# Fitting a nanobody to a bacterial tyrosine phosphatase

A surface that mixes aromatic rings, aliphatic side chains and charges poses a double problem. A binder must cover the nonpolar groups while finding partners for any polar groups it takes out of water. The site considered here, on a tyrosine-protein phosphatase from Propionibacteriaceae, is such a surface, formed largely by helices with some adjoining loops.

Target sequence: MLNVDGLLNLRDLGGTPTRDGAVVLPGRLWRSENQTLLEPSALAALQEAGLSDVIDLRSNFEAQNSPSPFVRRPGVTYHHHSYFAGDSDAAVLAKALPWEGKQQQIRTGDENADTYLDYVHERPDSVLAAVRAIAHAPGAALVHCAVGKDRTGFTVALALGAVGVADDLIVEDYARTTAVIWEVAQRLWQDPTYAHRTNAVTAEHLAARPESMRAVLGYLDAEHGGVAPLLRGLGWTDADQDALAAHLLGS

Starting nanobody (VHH) sequence: QWQLVESGGGLVQAGGSLRLSCTASGFTSSLNVVGWYRQTAGNEREWVAFITLSGRAYYADSVKGRFTISRDNAKNTVYLQMNSLKPEDTAVYYCATFLEIFNFRDDYWGQGTPVTVSS

Predicted starting complex, target first:
Amino acid sequence: MLNVDGLLNLRDLGGTPTRDGAVVLPGRLWRSENQTLLEPSALAALQEAGLSDVIDLRSNFEAQNSPSPFVRRPGVTYHHHSYFAGDSDAAVLAKALPWEGKQQQIRTGDENADTYLDYVHERPDSVLAAVRAIAHAPGAALVHCAVGKDRTGFTVALALGAVGVADDLIVEDYARTTAVIWEVAQRLWQDPTYAHRTNAVTAEHLAARPESMRAVLGYLDAEHGGVAPLLRGLGWTDADQDALAAHLLGS
Amino acid sequence: QWQLVESGGGLVQAGGSLRLSCTASGFTSSLNVVGWYRQTAGNEREWVAFITLSGRAYYADSVKGRFTISRDNAKNTVYLQMNSLKPEDTAVYYCATFLEIFNFRDDYWGQGTPVTVSS
């Protein structure tokens, strides 16, 4: 069991079967909340367990105000790929007049799902780069955002879906975050960066609802033909697919 | 509480210059993208300029060549240098930023600083 002091939402996706009978290898894809409060011994423990790459999906604001302890840490490659549209010159320019934009939202009717679909439609560059970083990691790739629910859950869903993990298993992993999310959020709110919205958030609001991830995957199936075709529409190549399968499955 | 505070507005004769400032109060680090907007009575806010965190600047056609947006991240401040001012530049000027924190996307607007350009 992958476990370090200070992380509640840390897990290894190893052991997850694919539809074709392969199994995701342990030590290849991890997910968690941010690691900004970890002691040096916990950081070392993650590296001793095989961590090679940290994929930080947080906004520029979050990353600058609460820097990852892995920035410039020897032995770990730090990747920062903000899913926030405001962090991209191209996406900002597309909304310049008016700034709030008459944003077309891809709508499933589920608020969380529609937010996740906005990540890929507004920041396809970051989504693609994040999945590529997983594919090319020499050891464990740790994907995270603030609490490890939304940006993280969507990215993990794309990586698992691309290698043929069944939707029900993807939904199951996404939903596991609910058991810890309230305590993760309580710890996060001690950081001034995140304390801004504490009284607007309830446990029910934070839940990683299975129906939200089902709505995402159903939408991707209906509108794009699944995860792999979605990624190919963003520029994902056969070489990228082979690298991800080699990393997660051992090909 | 986080907020944006504009300053530097005032009365100026046509052809003159003003430098507006937008400072983040309560923020501990640099603003992300910051935009300047202006509004005359009875009209919608009009985009003027914006600057990205990396410092790339963009301008509305009506101010291009006359206005310069810049930032000083150490001071958490964005400036709008307005040169060759015209009476039609008369407006209340607002700065704005948009942030994603946790899973919330929030808009932050200043209270505005009035600029009057006399003919």
């Amino acid at each position: 069991m992958l476990n370090v002091d200070g992380l509640l939402n840390l897990r290894d996706l190893g052991g997850t079967p694919t539809r074709d009978g392969a199994v995701v290898l342990p030590g290849r894809l991890w997910r968690s909340e941010n690691q900004t409060l970890l002691e040096p011994s916990a950081l070392a423990a993650l590296q001793e367990a095989g961590l090679s790459d940290v994929i930080d999906l947080r906004s520029n604001f979050e990353a600058q105000n609460s820097p990852s302890p892995f920035v410039r840490r020897p032995g770990v490659t730090y990747h920062h790929h903000s899913y926030f549209a405001g962090d991209s010159d191209a996406a900002v320019l597309a909304k310049a007049l008016p700034w709030e934009g008459k944003q077309q939202q891809i709508r499933t009717g589920d608020e969380n799902a529609d937010t996740y679909l906005d990540y890929v439609h507004e920041r396809p560059d970051s989504v693609l780069a994040a999945v590529r970083a997983i594919a090319h990691a020499p050891g464990a790739a740790l994907v995270h955002c603030a609490v490890g629910k939304d940006r993280t859950g969507f990215t993990v869903a794309l990586a698992l879906g691309a290698v043929g993990v069944a939707d029900d298993l993807i939904v199951e992993d996404y939903a596991r975050t609910t058991a810890v999310i309230w305590e993760v959020a309580q710890r996060l709110w001690q950081d001034p960066t995140y304390a801004h919205r504490t009284n607007a958030v309830t446990a029910e609001h934070l839940a990683a609802r299975p129906e939200s991830m089902r709505a995402v995957l159903g939408y991707l199936d209906a509108e794009h033909g699944g995860v792999a075709p979605l990624l190919r529409g963003l520029g994902w190549t056969d070489a990228d697919q082979d690298a991800l399968a080699a990393h997660l499955l051992g090909s | 509480q986080w907020q944006l505070v504009e300053s530097g507005g005032g009365l100026v004769q046509a052809g003159g210059s003003l430098r507006l400032s937008c400072t983040a109060s309560g923020f501990t680090s640099s603003l992300n993208v910051v935009g300047w907007y202006r509004q005359t009575a009875g009209n919608e806010r009009e985009w003027v300029a914006f600057i990205t965190l990396s410092g790339r600047a963009y301008y509305a056609d009506s101010v291009k060549g006359r206005f310069t947006i810049s930032r000083d991240n150490a001071k958490n401040t964005v400036y709008l240098q307005m040169n060759s001012l015209k009476p039609e530049d008369t407006a209340v000027y607002y700065c704005a930023t948009f942030l994603e924190i946790f899973n919330f996307r929030d808009d932050y607007w200043g209270q505005g600083t009035p600029v009057t350009v006399s003919s």

All structures and binding changes here are computed for each variant, not measured. Residues are numbered sequentially along each chain, without an antibody numbering scheme, and CDR1, CDR2 and CDR3 are the nanobody's variable loops. Each step mutates the current lead, the best design so far, and is judged against it.

## Step 1: Y108S

The Y108S variant, altered in CDR3, is predicted to bind more weakly than the starting design. The binder's Tyr108 rests against target His196 and hydrogen-bonds to it. Serine keeps a hydroxyl but probably lacks the reach to do the same, although the variant cannot be placed reliably enough to tell. Tyr108 stays.

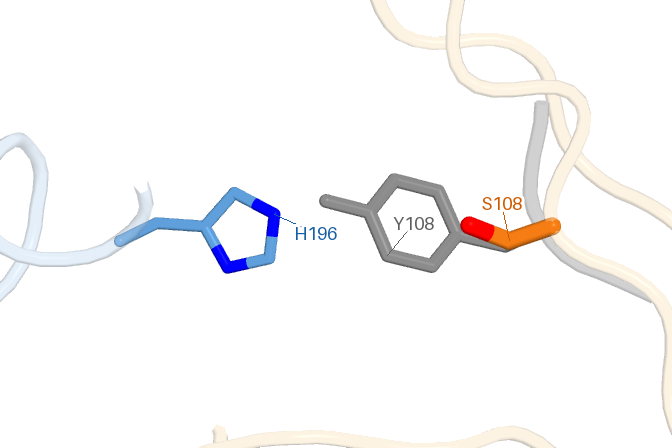
Y108S, laid onto the earlier design's pose beside target His196, with the old side chain gray, the new one orange and the target blue. These views use one predicted model apiece and draw its polar contacts as dashes; the text counts only contacts that most of the models share.

## Step 2: E100Y

With E100Y in CDR3, predicted binding goes up. The binder's Glu100 lies against target Phe84 and makes a backbone hydrogen bond to target Ser59. Tyrosine preserves both interactions, spreads across target Ser59, Gly86 and Asp87, and hydrogen-bonds to the Gly86 backbone. A neutral ring plausibly suits this spot better than a carboxylate near Asp87.

Elsewhere, binder Ala96 and Phe98 gain contact with target Trp99 and Gly86, respectively, while the losses include the hydrogen bond from binder Tyr108. E100Y is carried forward.

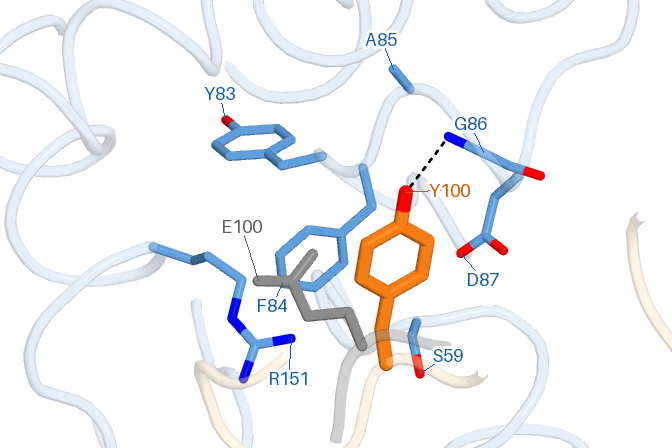
E100Y with target Ser59, Arg151 and the stretch from Tyr83 to Asp87.

## Step 3: Y58K

Following Y58K in CDR2, the target is expected to be bound better than by the current lead. In that lead, binder Tyr58 has no consistent partner. Lysine lies along target Leu93 and hydrogen-bonds to its backbone, and binder Thr52 now reaches Leu93 too. The gain may reflect lysine's dual character, a flexible hydrocarbon stem ending in a hydrogen-bond donor. Y58K is kept.

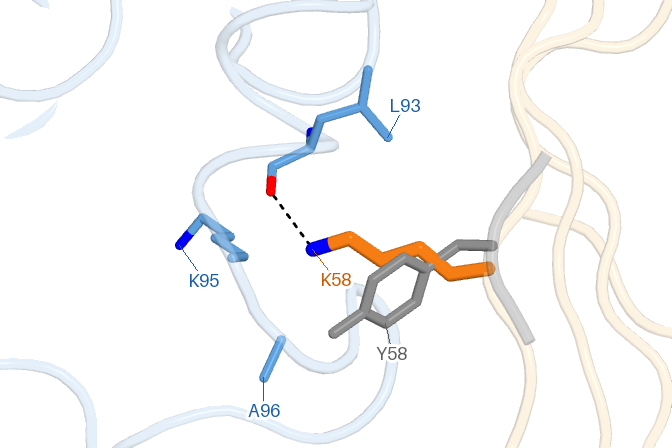
Y58K with target Leu93, Lys95 and Ala96.

## Step 4: F50V, Y100H and F104W

The variant combining F50V in CDR2 with Y100H and F104W in CDR3 has far weaker predicted binding than the current lead. In the lead, binder Phe50 covers target Val92, Leu93, Pro98 and Trp99. Binder Tyr100 meets target Phe84 and Gly86, and binder Phe104 meets target Arg197, Val201 and His205.

The variant has no trustworthy pose, so its contacts are unknown. Shrinking the first two side chains may leave gaps, and enlarging the third may cause crowding, but the effects cannot be separated. None is kept.

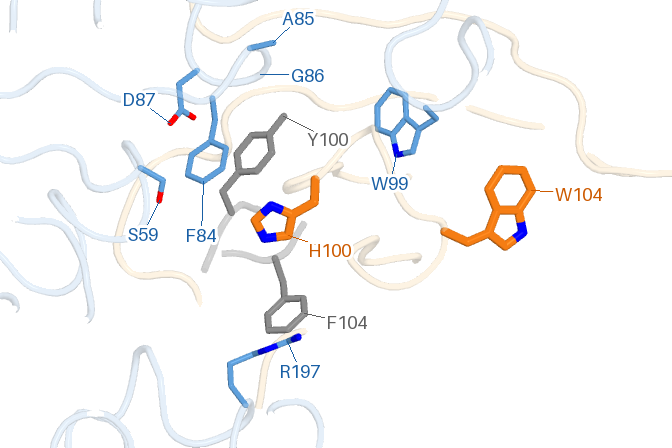
Y100H and F104W, laid onto the earlier design's pose, with target residues including Phe84, Gly86 and Arg197.

## Step 5: N32D, F98V and L99I

With N32D in CDR1 and F98V and L99I in CDR3, modelled binding goes down. Binder Asn32 hydrogen-bonds to target Asp87 and the Gly86 backbone, whereas aspartate bonds to target Asn60 instead. Binder Phe98 spans target Gly86, Pro98 and Trp99, but valine reaches only Pro98. Binder Ile99 touches target Phe61, as leucine does.

The whole pose also shifts, and binder Val33 loses target Val92 and Trp99. Losing the amide donor or the ring could be responsible, though no mutation is tested alone. The lead is unchanged.

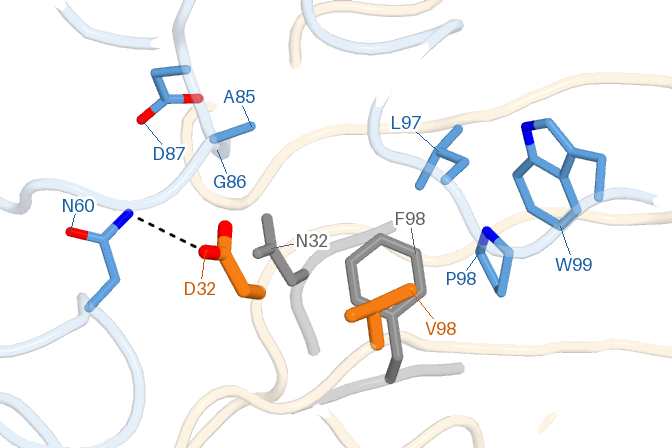
N32D and F98V with target residues including Asn60, Gly86, Asp87, Pro98 and Trp99.

## Step 6: T97W

Following T97W in CDR3, the target is predicted to be bound less well. Binder Thr97 only grazes target Trp99, and the much larger tryptophan finds no stable contact. Binder Tyr108 regains its hydrogen bond, but binder Ala96 and Phe98 lose target Trp99 and Gly86, respectively. The bulk appears to disturb its neighbours, and Thr97 stays.

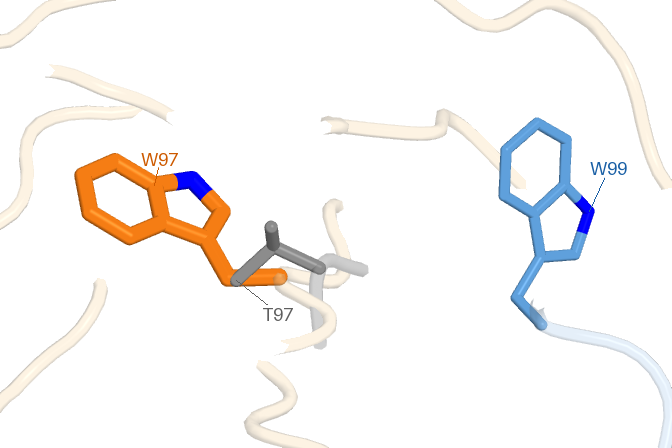
T97W beside target Trp99.

## Step 7: F27M, L99V and F102L

The variant carrying F27M in CDR1 with L99V and F102L in CDR3 has stronger computed binding than the current lead. Binder Met27 and Val99 both touch target Phe61, like the residues they replace. Binder Phe102 sits among target Val147, Leu188, Val201 and Leu206, whereas leucine settles against target Trp189, Tyr194 and Arg197. Its backbone keeps the hydrogen bond to target Glu62 but loses that to Arg151.

Binder Ser30 also gains a backbone hydrogen bond to target Gln64. Smaller nonpolar side chains may let the loops seat more comfortably, but the credit belongs to the set. All three are carried forward.

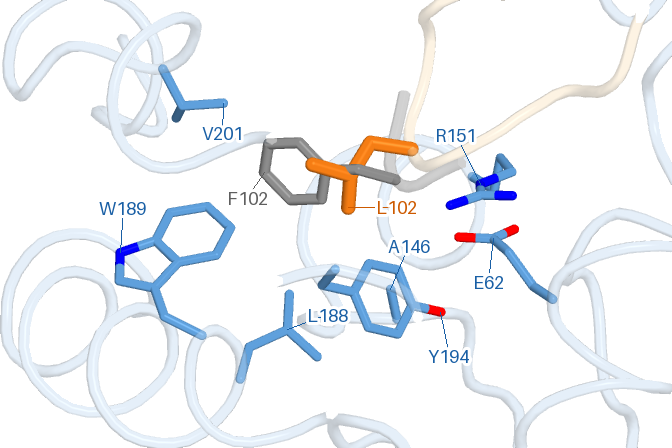
F102L with target residues including Glu62, Arg151, Leu188, Trp189 and Tyr194.

## Step 8: F50M

With F50M in CDR2, predicted binding stays put. Binder Phe50 now covers target Val92, Leu93 and Pro98, and methionine retains Val92 and Pro98. A long nonpolar chain seems an adequate substitute for the ring on this hydrophobic patch. With no gain, the lead keeps Phe50.

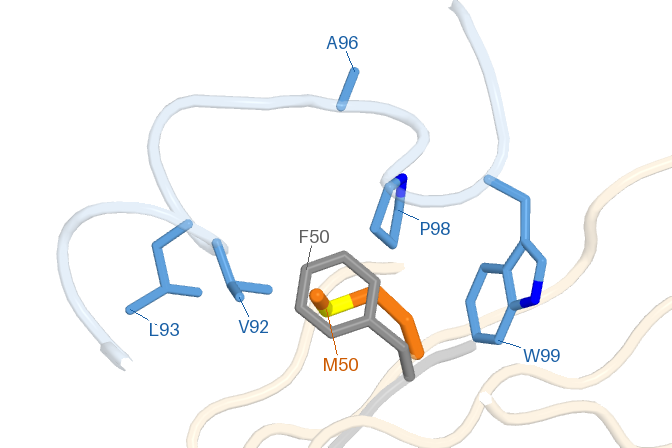
F50M with target Val92, Leu93, Ala96, Pro98 and Trp99.

## Step 9: N103Y

Following N103Y in CDR3, the target is expected to be bound more weakly. Binder Asn103 fits against target Thr115 and hydrogen-bonds to target Tyr119 and Asp150. Tyrosine gives these up and merely brushes target Ala200, Val201 and His205. A compact amide can both donate and accept hydrogen bonds, and the ring is probably too large to take its place. Asn103 stays.

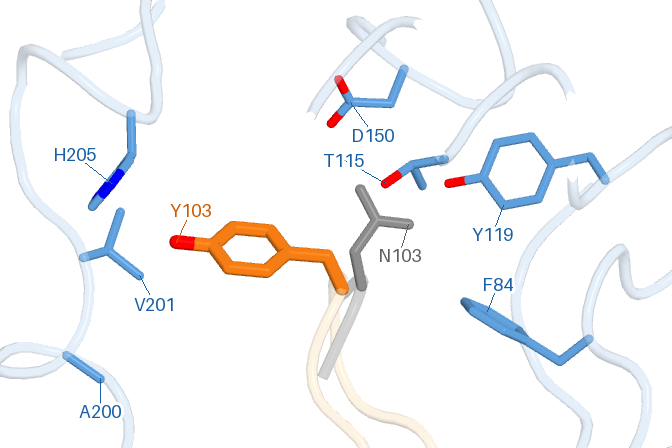
N103Y with target residues including Thr115, Tyr119, Asp150, Val201 and His205.

## Step 10: S30V

The S30V variant, altered in CDR1, is on par with the current lead in predicted binding. Serine and valine both hydrogen-bond to target Gln64 through their backbone, which may explain the tolerance. Added contacts elsewhere, such as binder Asn32 with target Asn60, bring no clear benefit. Ser30 stays.

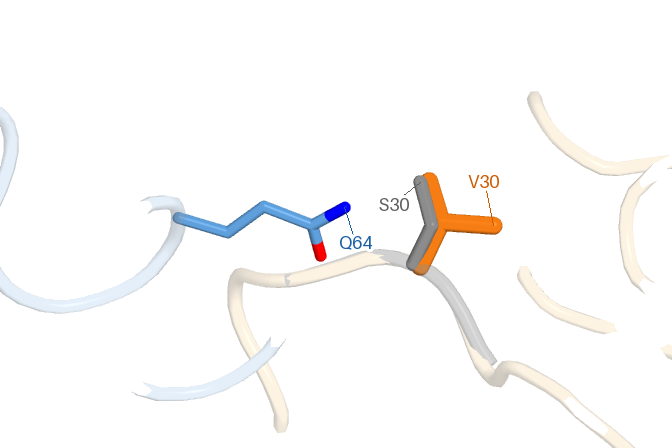
S30V beside target Gln64.

## Step 11: D107R

With D107R in CDR3, computed binding falls. Binder Asp107 only skims target Trp99, and arginine makes similarly faint contact with target Trp99, Glu100 and Gly101. These contacts do not explain the loss. The charge reversal might affect the loop's own shape, and it is not adopted.

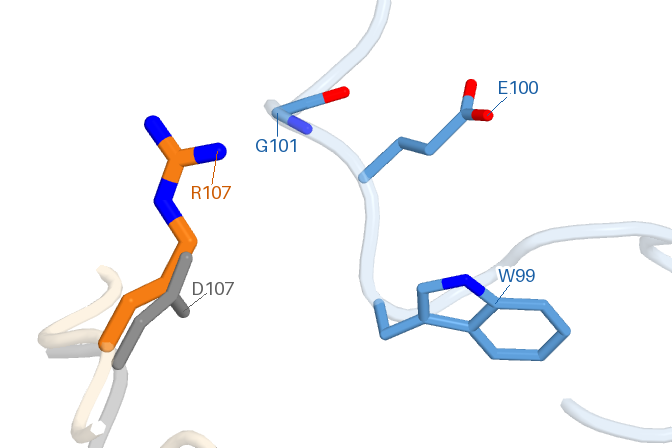
D107R with target Trp99, Glu100 and Gly101.

## Step 12: A96M

Following A96M at the base of CDR3, the target is predicted to be bound about as well as before. Alanine and methionine both meet target Trp99. Binder Tyr37 gains a hydrogen bond to that tryptophan while binder Phe98 loses target Pro98, so the changes may offset each other. The binder keeps Ala96.

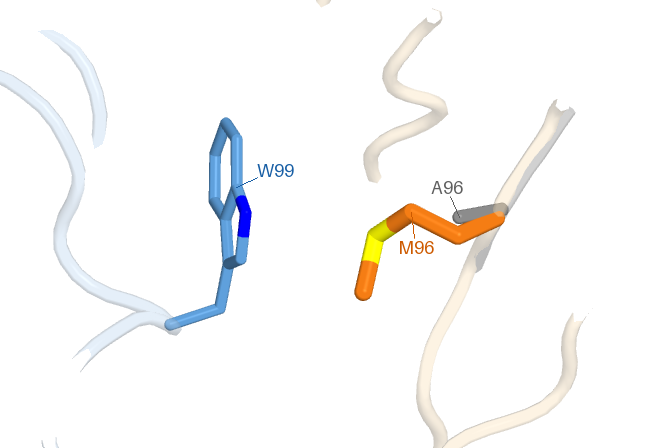
A96M beside target Trp99.

## Step 13: S54R

The S54R variant, altered in CDR2, roughly matches the current lead in modelled binding. Binder Ser54 hydrogen-bonds to target Asp89 through both backbone and side chain. Arginine keeps the backbone bond and leans against Asp89, but no salt bridge appears despite the opposite charges. The trade seems even, and Ser54 stays.

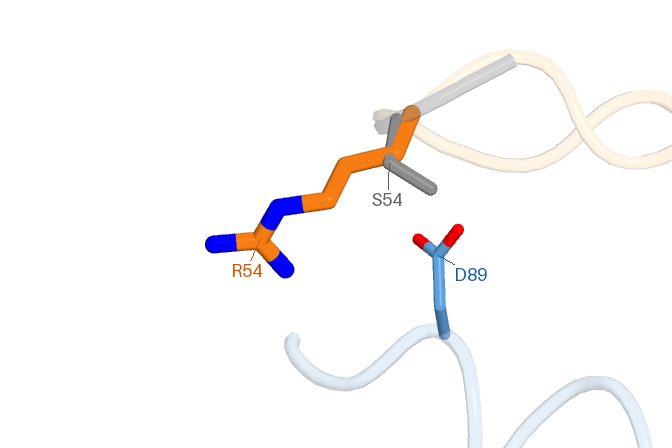
S54R beside target Asp89.

## Step 14: T52S

With T52S in CDR2, expected binding holds about level. Binder Thr52 hydrogen-bonds to target Asp89 and nestles among Asp89, Val92 and Leu93. Serine, lacking the methyl group, keeps only the hydrogen bond and the Leu93 contact. This suggests that the methyl contributes little. The lead retains Thr52.

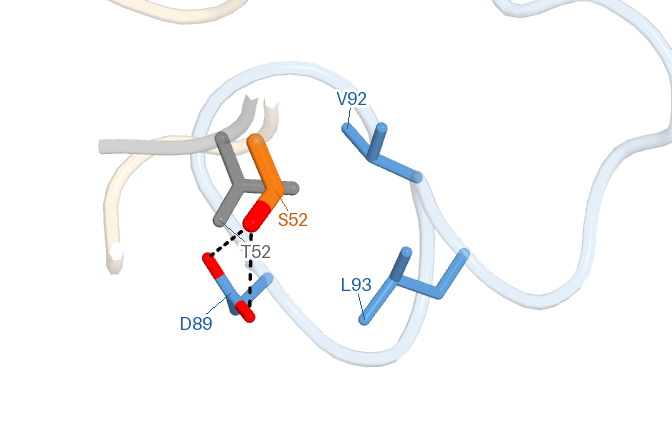
T52S with target Asp89, Val92 and Leu93.

## Step 15: S30P, N32D and F98A

Following S30P and N32D in CDR1 and F98A in CDR3, the target is predicted to be bound less well. Binder Pro30, which has no backbone NH, loses the hydrogen bond to target Gln64. Binder Asp32 again exchanges target Gly86 and Asp87 for Asn60. Binder Ala98 keeps none of the ring's hold on target Gly86, Pro98 and Trp99.

The result resembles step 5, but both variants pair N32D with a smaller residue 98 and another mutation, so the cause remains unresolved. None is kept.

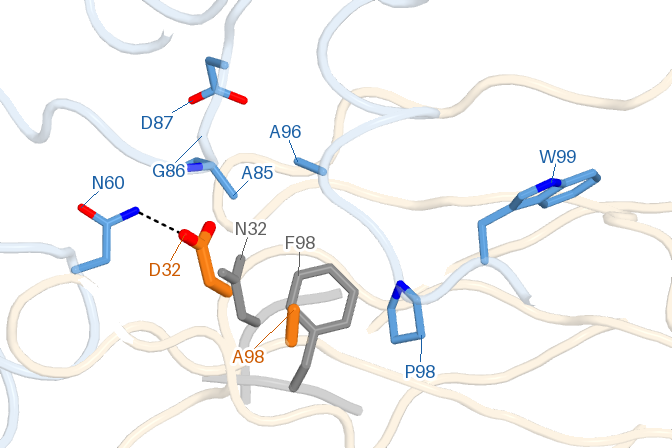
N32D and F98A with target residues including Asn60, Gly86, Asp87, Pro98 and Trp99.

## Step 16: L53K

The L53K variant, altered in CDR2, has predicted binding comparable to that of the current lead. Leucine and lysine both engage target Asp89 through the binder's backbone, and the new positive charge forms no salt bridge. A main-chain interaction presumably accommodates either side chain. Leu53 stays.

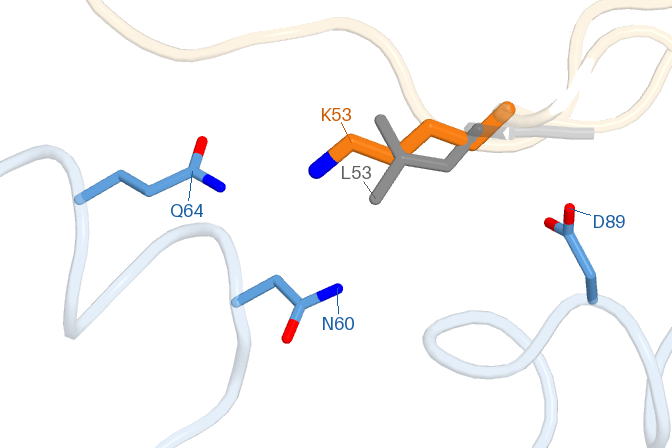
L53K with target Asn60, Gln64 and Asp89.

## Step 17: V34Y

With V34Y in CDR1, computed binding is essentially unchanged. Valine and tyrosine alike make only glancing contact with target Trp99, so the ring apparently adds little. Binder Ile101 gains contact with target His196, while binder Thr28 loses its hydrogen bond to target Asn65. Val34 stays.

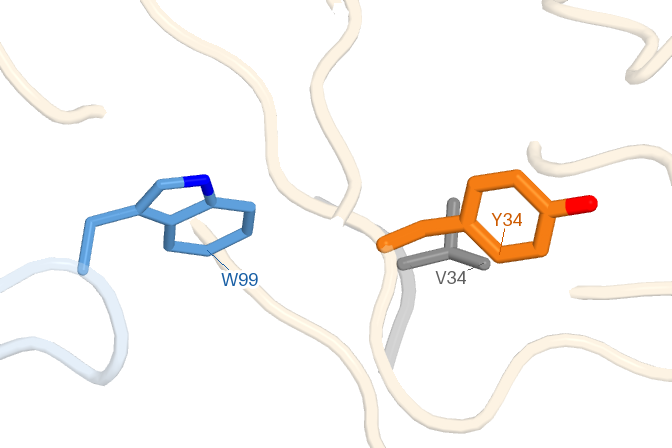
V34Y beside target Trp99.

## The resulting design: F27M, Y58K, L99V, E100Y and F102L

The best design in the series is the lead from step 7. It is predicted to bind far better than the starting nanobody, and its interface is modelled with confidence.

Final sequence: QWQLVESGGGLVQAGGSLRLSCTASGMTSSLNVVGWYRQTAGNEREWVAFITLSGRAKYADSVKGRFTISRDNAKNTVYLQMNSLKPEDTAVYYCATFVYILNFRDDYWGQGTPVTVSS

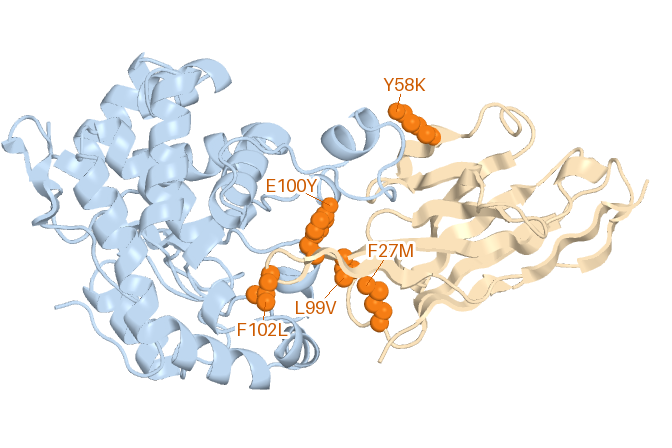
The whole final complex, with the target pale blue, the binder pale orange and the side chains that differ from the start as orange spheres.

## What this target wants from a binder

In CDR3, the predictions favor nonpolar contact combined with well-placed hydrogen bonds. Tyrosine is preferred to glutamate at binder position 100, against target Phe84, Gly86 and Asp87. Asparagine is preferred to tyrosine at 103, where it bonds to target Tyr119 and Asp150. Binder Met27, Val99 and Leu102 are favored as a group, meeting the rings of target Phe61, Trp189 and Tyr194. Binder Asn32, Phe98 and Phe104 look worth retaining, though that evidence also comes only from combined mutations.

In CDR2, the predictions favor lysine at 58, reaching the backbone of target Leu93. They accept phenylalanine or methionine at 50, over target Val92 and Pro98, and threonine or serine at 52, offering a hydroxyl to target Asp89. Binder positions 30, 53 and 54 bond through their backbone and tolerate the single mutations tried, as do 34 and 96.

The predictions argue against bulky rings at binder positions 97 and 103, arginine at 107 and serine at 108. A larger side chain or an opposite charge is not enough by itself to improve predicted binding. The favored single mutations are those that both lie against the target and add a hydrogen bond to its backbone.